Side-chain replacements in a nanobody designed against a DUF2750 protein

The target was a DUF2750 domain-containing protein from Gammaproteobacteria.

Target sequence: MSKLTSDIQANLELFVAETQQSKLVWGMRNEEGWLSCDSTEFENSEVMPFWSSKEDAQTHNVEEWSDFEVLEIPLDIFVEDWLLTLAEDGVLVGTNWNSQLEGKELEPSDLAKMYLD

Starting nanobody, numbered sequentially along the chain: QVQLVESGGGLVQAGGSLRLSCAASRRLFMLSSMAWFRQAPGKEREFVAKIGWYPDTTTYGDSVKGRFTISRDKGKNTVYLQMDSLKPEDTAVYYCAAFFPRVVGGRPVTHDYWGQGTQVTVSS

The two are predicted to dock like this:
């Protein structure tokens, strides 16, 4: 049962709140690597999507995406290692994209700041 | 511009060592698998080693296991292949490659990028 809606800002706020509570972030990978997408907002940009719950990530794990597995990443490693790595590569972060694949695309540094407050 | 650039190849005596480097553009460090392949004259391209990202899981081809080590330096956007106990049959052009899944037209596909290769020659 997904908590995600068409309210993209609320979904971002839920991402931060739930990951702070669970200490986990969820992403998708297969044998070749972790999934990325073309940005819908920025030309020639890549976005890596993440979710704050396994259930919300698994809503996308169907049909042509069924080859992927949904895996947890410890929040401290996500903030301290993954966000830094993605920033170095110029990759944006997607947070709690809903069933229509709508959601925020953030600079990794902007997302990281939300955990400092 | 996306590029993989190999370096460090050369001539070496059997039993010797070489370290190959693969410098990648920033766009190729997007949580991909990076790998080395090799091709000897008249033979099919052969898998040598692969390193994933988070975790940095390594796998090796049977003919090089125990002698070769793949590693990643995230600060330099570089993957290394340390080749020890080299044999004449290791003589080949060595290629760096990067693989990752990316959604194109709503569909995940495996993308790959390849370097131009660096020659390694192991003499008896």

Nothing was measured experimentally; all structures and effects on binding were computed predictions.

Candidate 1, Tyr54→Asp + Pro101→Tyr, underperformed the starting nanobody in silico. Binder Tyr54 in CDR2 had touched target Ile77, while Pro101 in CDR3 had nestled among target Asn30, Glu32 through Leu35, and Phe68, pairing its backbone with target Ser36. The variant could not be placed reliably. Tyrosine may have been too large for the proline site, though either replacement could have been responsible.

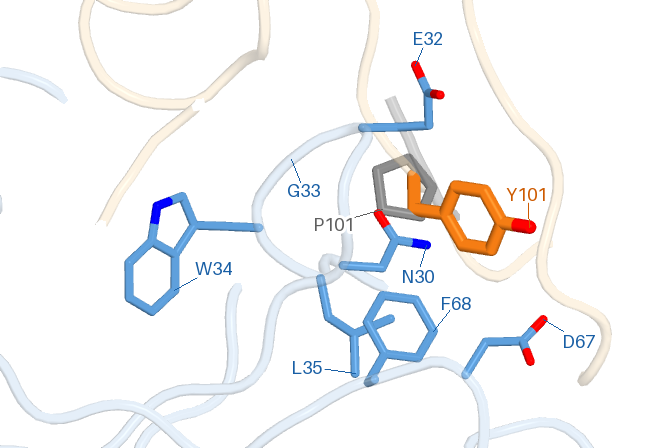
Pro101→Tyr, with the old side chain gray, the new one orange and target residues, including Asn30, Trp34 and Phe68, blue. In every panel, a dashed line is a polar contact in that particular model; the text goes by what most predictions agree on, which may be fewer bonds.

Candidate 2, Arg27→Lys + Leu31→Val in CDR1, outperformed the start in silico and became the working design. Where arginine had only grazed target Glu46, lysine formed a salt bridge with it and reached target Asp89 and Val91. Val31 kept the backbone hydrogen bond to target Trp34 and contact with Met48, trading target Trp82 and Leu86 for packing against Trp34. Better charge pairing on this acidic surface plausibly contributed.

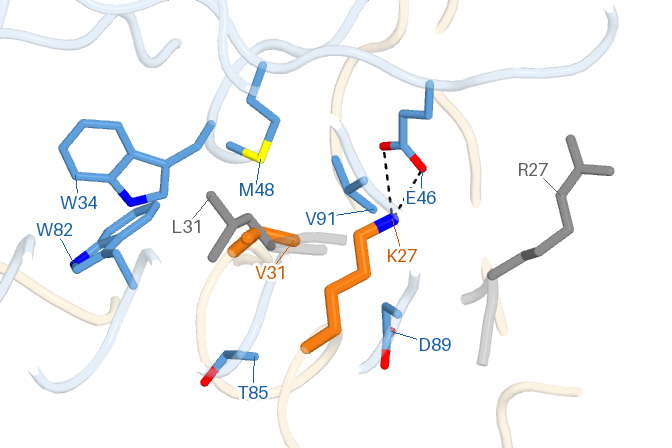
Arg27→Lys and Leu31→Val with target Trp34, Glu46, Met48 and Asp89.

Candidate 3, Tyr54→Ile + Pro101→Ser, was expected to hurt binding severely. In the working design, Tyr54 had a backbone hydrogen bond with target Arg29, and Pro101 still lay against target Trp34 and Phe68. No dependable complex emerged, but serine would lack both the nonpolar ring and the rigidity of proline.

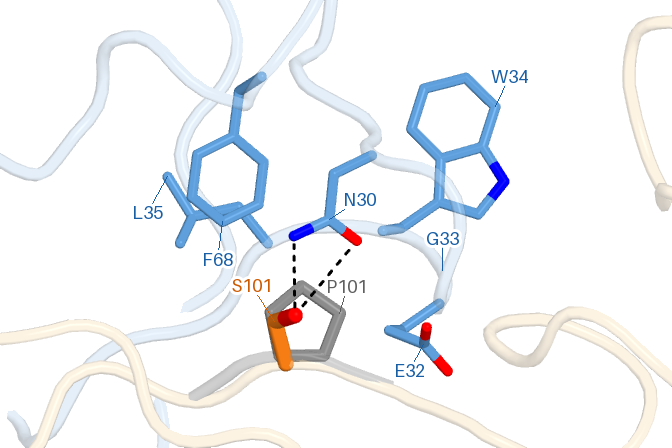
Pro101→Ser with target Asn30, Trp34 and Phe68.

Candidate 4, Ser32→Thr + Pro108→Ser, underperformed by a wide margin in silico. Binder Ser32 had scarcely met target Glu32, whereas Pro108 had rested on target Glu64, Trp65 and Phe68. The new binding geometry was uncertain; a small polar residue at 108 may have suited that aromatic patch poorly.

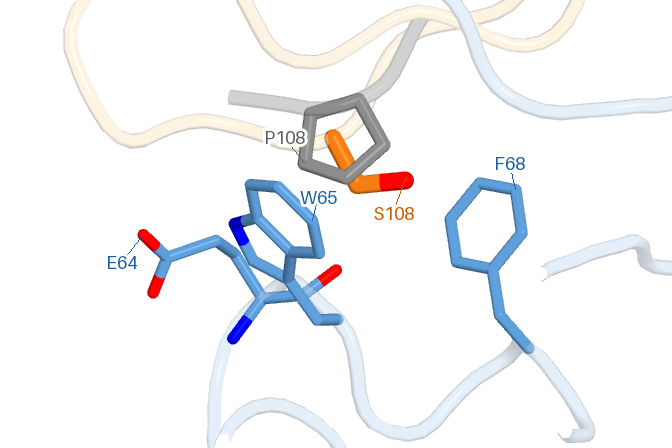
Pro108→Ser with target Glu64, Trp65 and Phe68.

Candidate 5, Trp53→Ser + Val103→Tyr, was expected to help and was carried forward. Position 53 exchanged packing on target Trp82 for a backbone hydrogen bond with target Arg29. Tyr103 preserved backbone pairing with Ser36 and Asp38 of a target strand and contact with target Cys37 and Trp65, while reaching target Leu101 in place of Leu35. The ring may have covered this nonpolar patch better, although contacts also shifted at binder Lys27, Tyr54 and Phe99.

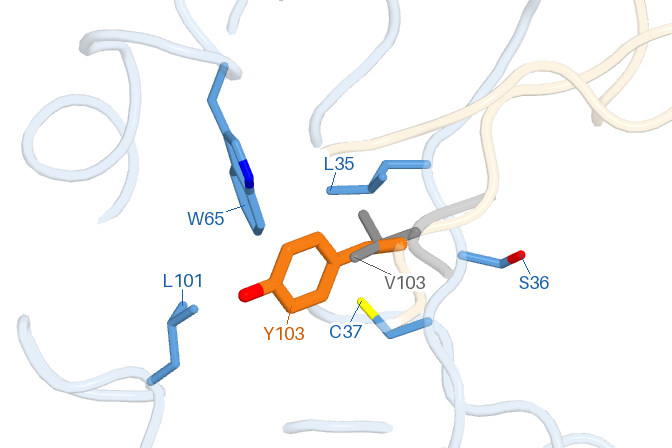
Val103→Tyr with target Leu35, Cys37, Trp65 and Leu101.

Candidate 6, Ser33→Gly + Phe100→Gly, greatly underperformed in silico. Binder Ser33 had hydrogen-bonded to both the backbone and side chain of target Glu32, and Phe100 had leaned on target Ser36. No trustworthy placement was found. The glycines removed side-chain contacts and probably loosened both loops.

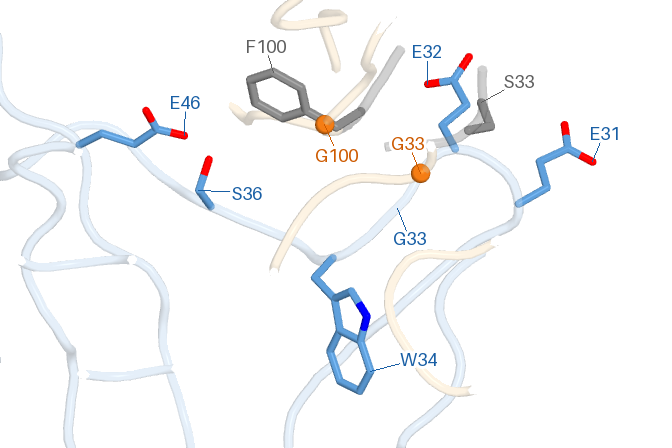
Ser33→Gly and Phe100→Gly with target Glu32, Trp34 and Ser36.

Candidate 7, Tyr54→Asp + Tyr103→Ile, was expected to hurt substantially. It removed rings that had contacted target Arg29 and Leu71 from position 54 and target Cys37, Trp65 and Leu101 from position 103, and its binding mode was unresolved. Lost packing and added negative charge near an acidic target were both possible causes.

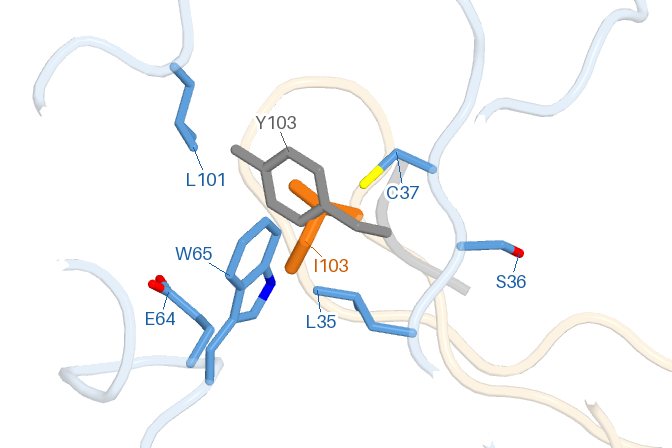
Tyr103→Ile with target Cys37, Trp65 and Leu101.

Candidate 8, Val31→Phe + Phe100→Gln + Tyr103→Val, roughly matched the working design in silico and was not adopted. Phe31 added packing on the target's helical Trp82, Thr85 and Leu86, and Gln100 traded contact with target Ser36 for a hydrogen bond to the Trp34 backbone. Val103 returned from target Leu101 to Leu35, while binder Tyr54 left target Arg29 and Leu71. Gains and losses may have cancelled.

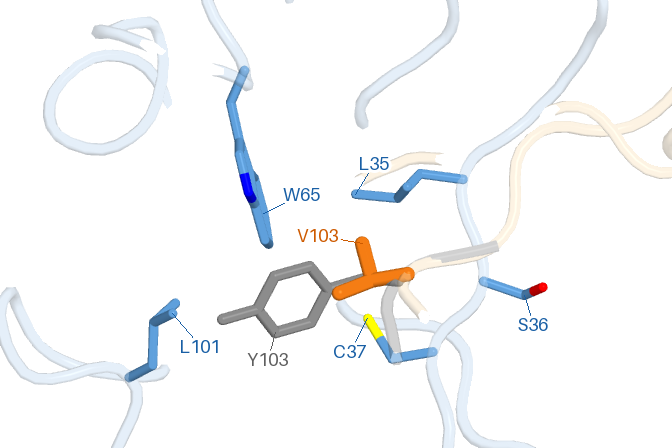
Tyr103→Val with target Leu35, Cys37, Trp65 and Leu101.

With Phe100→Gln + Pro108→Val, candidate 9 outperformed the working design in silico and replaced it. Gln100 again bonded to the backbone of target Trp34, something the phenyl ring could not do. Val108 gave up target Trp65 but stayed against Glu64 and Phe68 and gained a backbone hydrogen bond to Glu64, presumably through the amide hydrogen that proline lacks. Binder Phe99 also regained contact with target Glu32. Either new bond could have contributed.

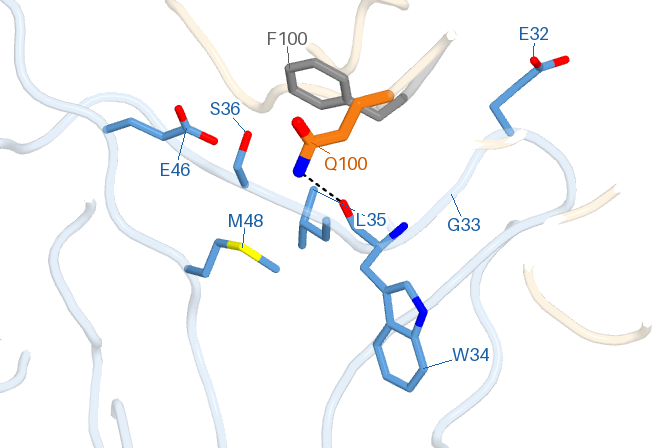
Phe100→Gln with target Trp34, Ser36 and Glu46.

Candidate 10, Pro101→Thr + Arg102→Val, was expected to hurt greatly. Thr101 made hydrogen bonds with target Asn30 and Ser36 but packed only against Phe68. Val102 retained target Cys37 while losing the arginine's salt bridge to Asp38 and contacts with Ser36 and Glu46. The nanobody shifted, and its Arg26 and Gln100 lost their links to target Asp81 and Trp34, respectively. New hydrogen bonds apparently could not make up for the poorer fit.

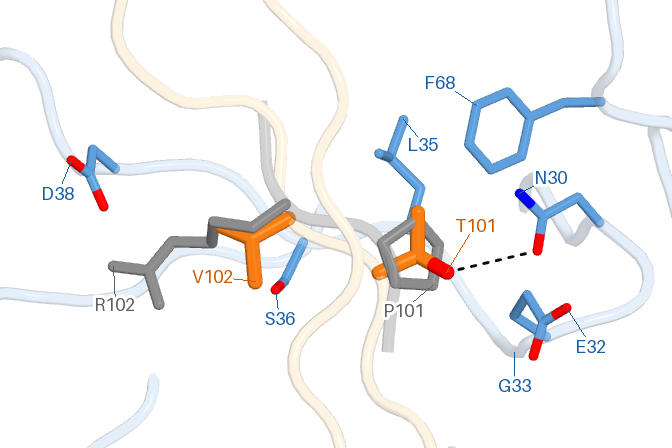
Pro101→Thr and Arg102→Val with target Asn30, Ser36, Asp38 and Phe68.

Candidate 11, Arg102→Leu + Tyr103→Phe, was expected to make little difference, so the working design stood. Leu102 lost target Asp38 and Glu46 but still lay along Ser36 and Cys37. Phe103 maintained the strand pairing and touched target Glu64 instead of Leu101. This suggested that neither the salt bridge nor the tyrosine hydroxyl was essential.

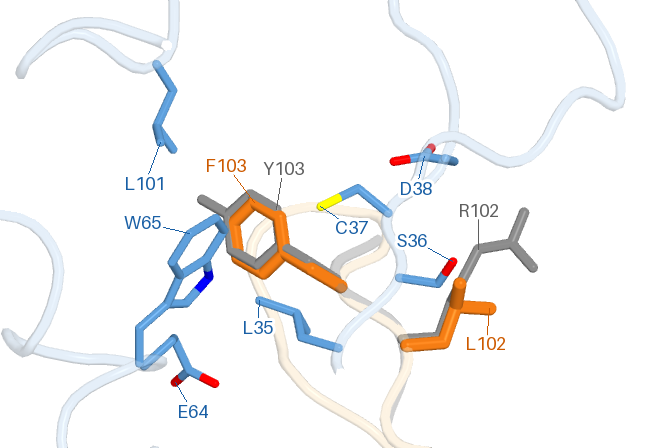
Arg102→Leu and Tyr103→Phe with target Ser36, Cys37, Asp38 and Trp65.

Candidate 12, Pro55→Gly + Val104→Ile + His111→Tyr, outperformed in silico and became the working design. Ile104 touched target Asp38 just as valine had. Pro55 had only brushed target Arg29, and neither Gly55 nor either residue at 111 engaged the target consistently. Binder Ser53 lost its bond with target Arg29. The contacts did not explain the gain.

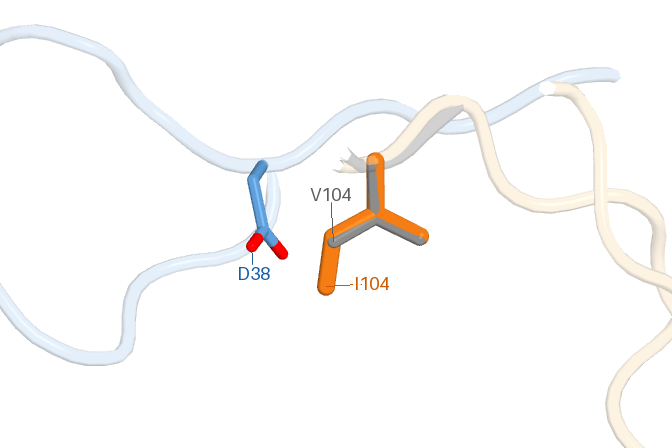
Val104→Ile with target Asp38.

Candidate 13, Pro101→Ala + Val108→Leu, underperformed sharply in silico. Ala101 kept the backbone bond to target Ser36 and contact with Phe68 but no longer reached Asn30 or Glu32 through Trp34. Leu108 stayed bonded to target Glu64 without packing against it. Binder Gln100 switched from target Trp34 to Ser36 and Glu46, and binder Ser33 lost its bond to the side chain of target Glu32. Backbone pairing at 101 seemed insufficient without the ring, although leucine may have shared the blame.

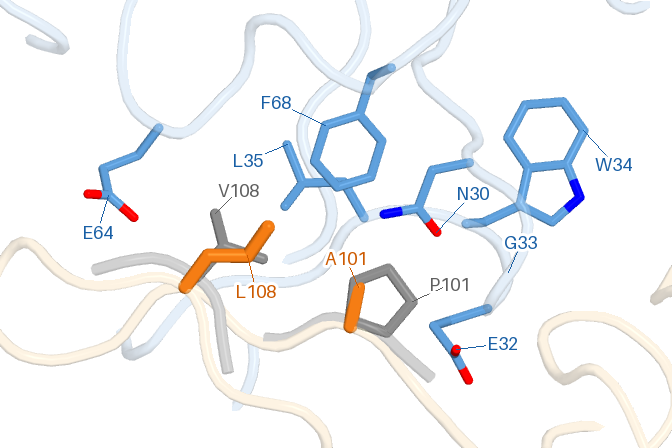
Pro101→Ala and Val108→Leu with target Asn30, Trp34, Glu64 and Phe68.

In candidate 14, Phe99→Leu + Tyr103→Ala was expected to hurt severely. Binder Phe99 had rested against target Glu32, and Tyr103 had spanned target Cys37, Trp65 and Leu101. The complex could not be modelled with confidence, but alanine was probably too small to cover that patch.

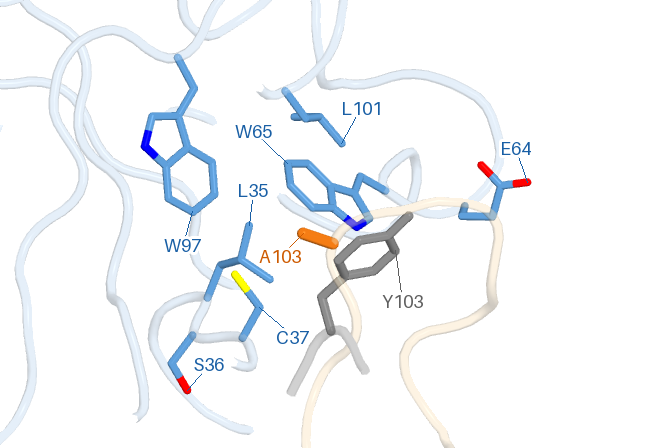
Tyr103→Ala with target Cys37, Trp65 and Leu101.

Candidate 15, Arg102→Thr + Tyr103→Val, underperformed heavily in silico. Thr102 held only target Cys37, forfeiting Ser36, Glu46 and the Asp38 salt bridge, and binder Ile104 also left target Asp38. Val103 kept the strand pairing while exchanging target Leu101 for Leu35. Because valine had been tolerated there earlier, the short, β-branched threonine was the likelier cause.

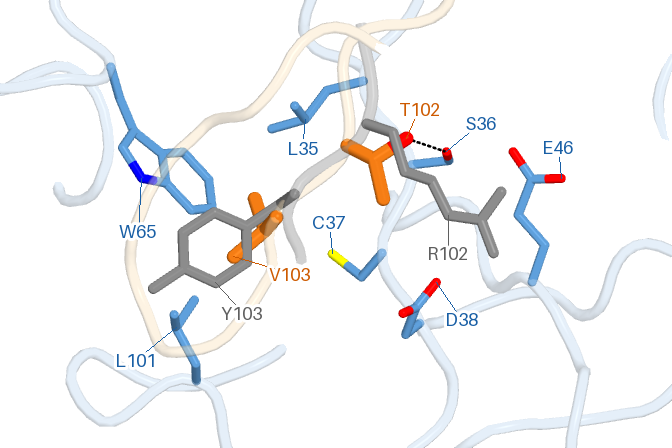
Arg102→Thr and Tyr103→Val with target Ser36, Cys37, Asp38, Glu46 and Trp65.

The best design overall was candidate 12, which far outperformed the start in silico. It carried Arg27→Lys + Leu31→Val + Trp53→Ser + Pro55→Gly + Phe100→Gln + Val103→Tyr + Val104→Ile + Pro108→Val + His111→Tyr.

Final sequence: QVQLVESGGGLVQAGGSLRLSCAASRKLFMVSSMAWFRQAPGKEREFVAKIGSYGDTTTYGDSVKGRFTISRDKGKNTVYLQMDSLKPEDTAVYYCAAFQPRYIGGRVVTYDYWGQGTQVTVSS

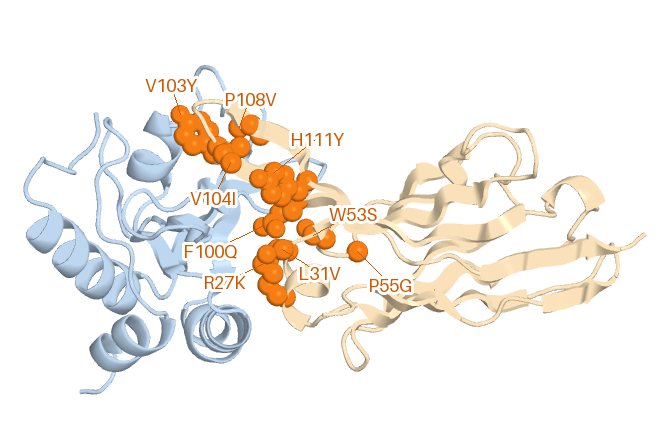
The final complex, with the target pale blue, the binder pale orange and side chains that differ from the start as orange spheres.

The predictions favored a binder whose CDR3 paired its backbone with target Ser36 and Asp38 and fitted closely around that strand. This meant proline at 101, a side chain at 102 long enough to lie along target Ser36 and Cys37 (arginine or leucine), and preferably an aromatic ring at 103 against target Trp65, though valine was tolerated. Gln100, bonding to the target backbone, and a compact nonpolar Val108 were favored as a pair. In CDR1, the preferred arrangement combined Lys27 near target Glu46, a nonpolar residue at 31 against target Trp34 and Met48, and Ser33 bonded to target Glu32.

The predictions disfavored every candidate that replaced binder Pro101 or Tyr54, as well as those with valine or threonine at 102, alanine or isoleucine at 103, serine or leucine at 108, or glycines at 33 and 100. Since replacements always came in combination, each single-position preference remained an inference.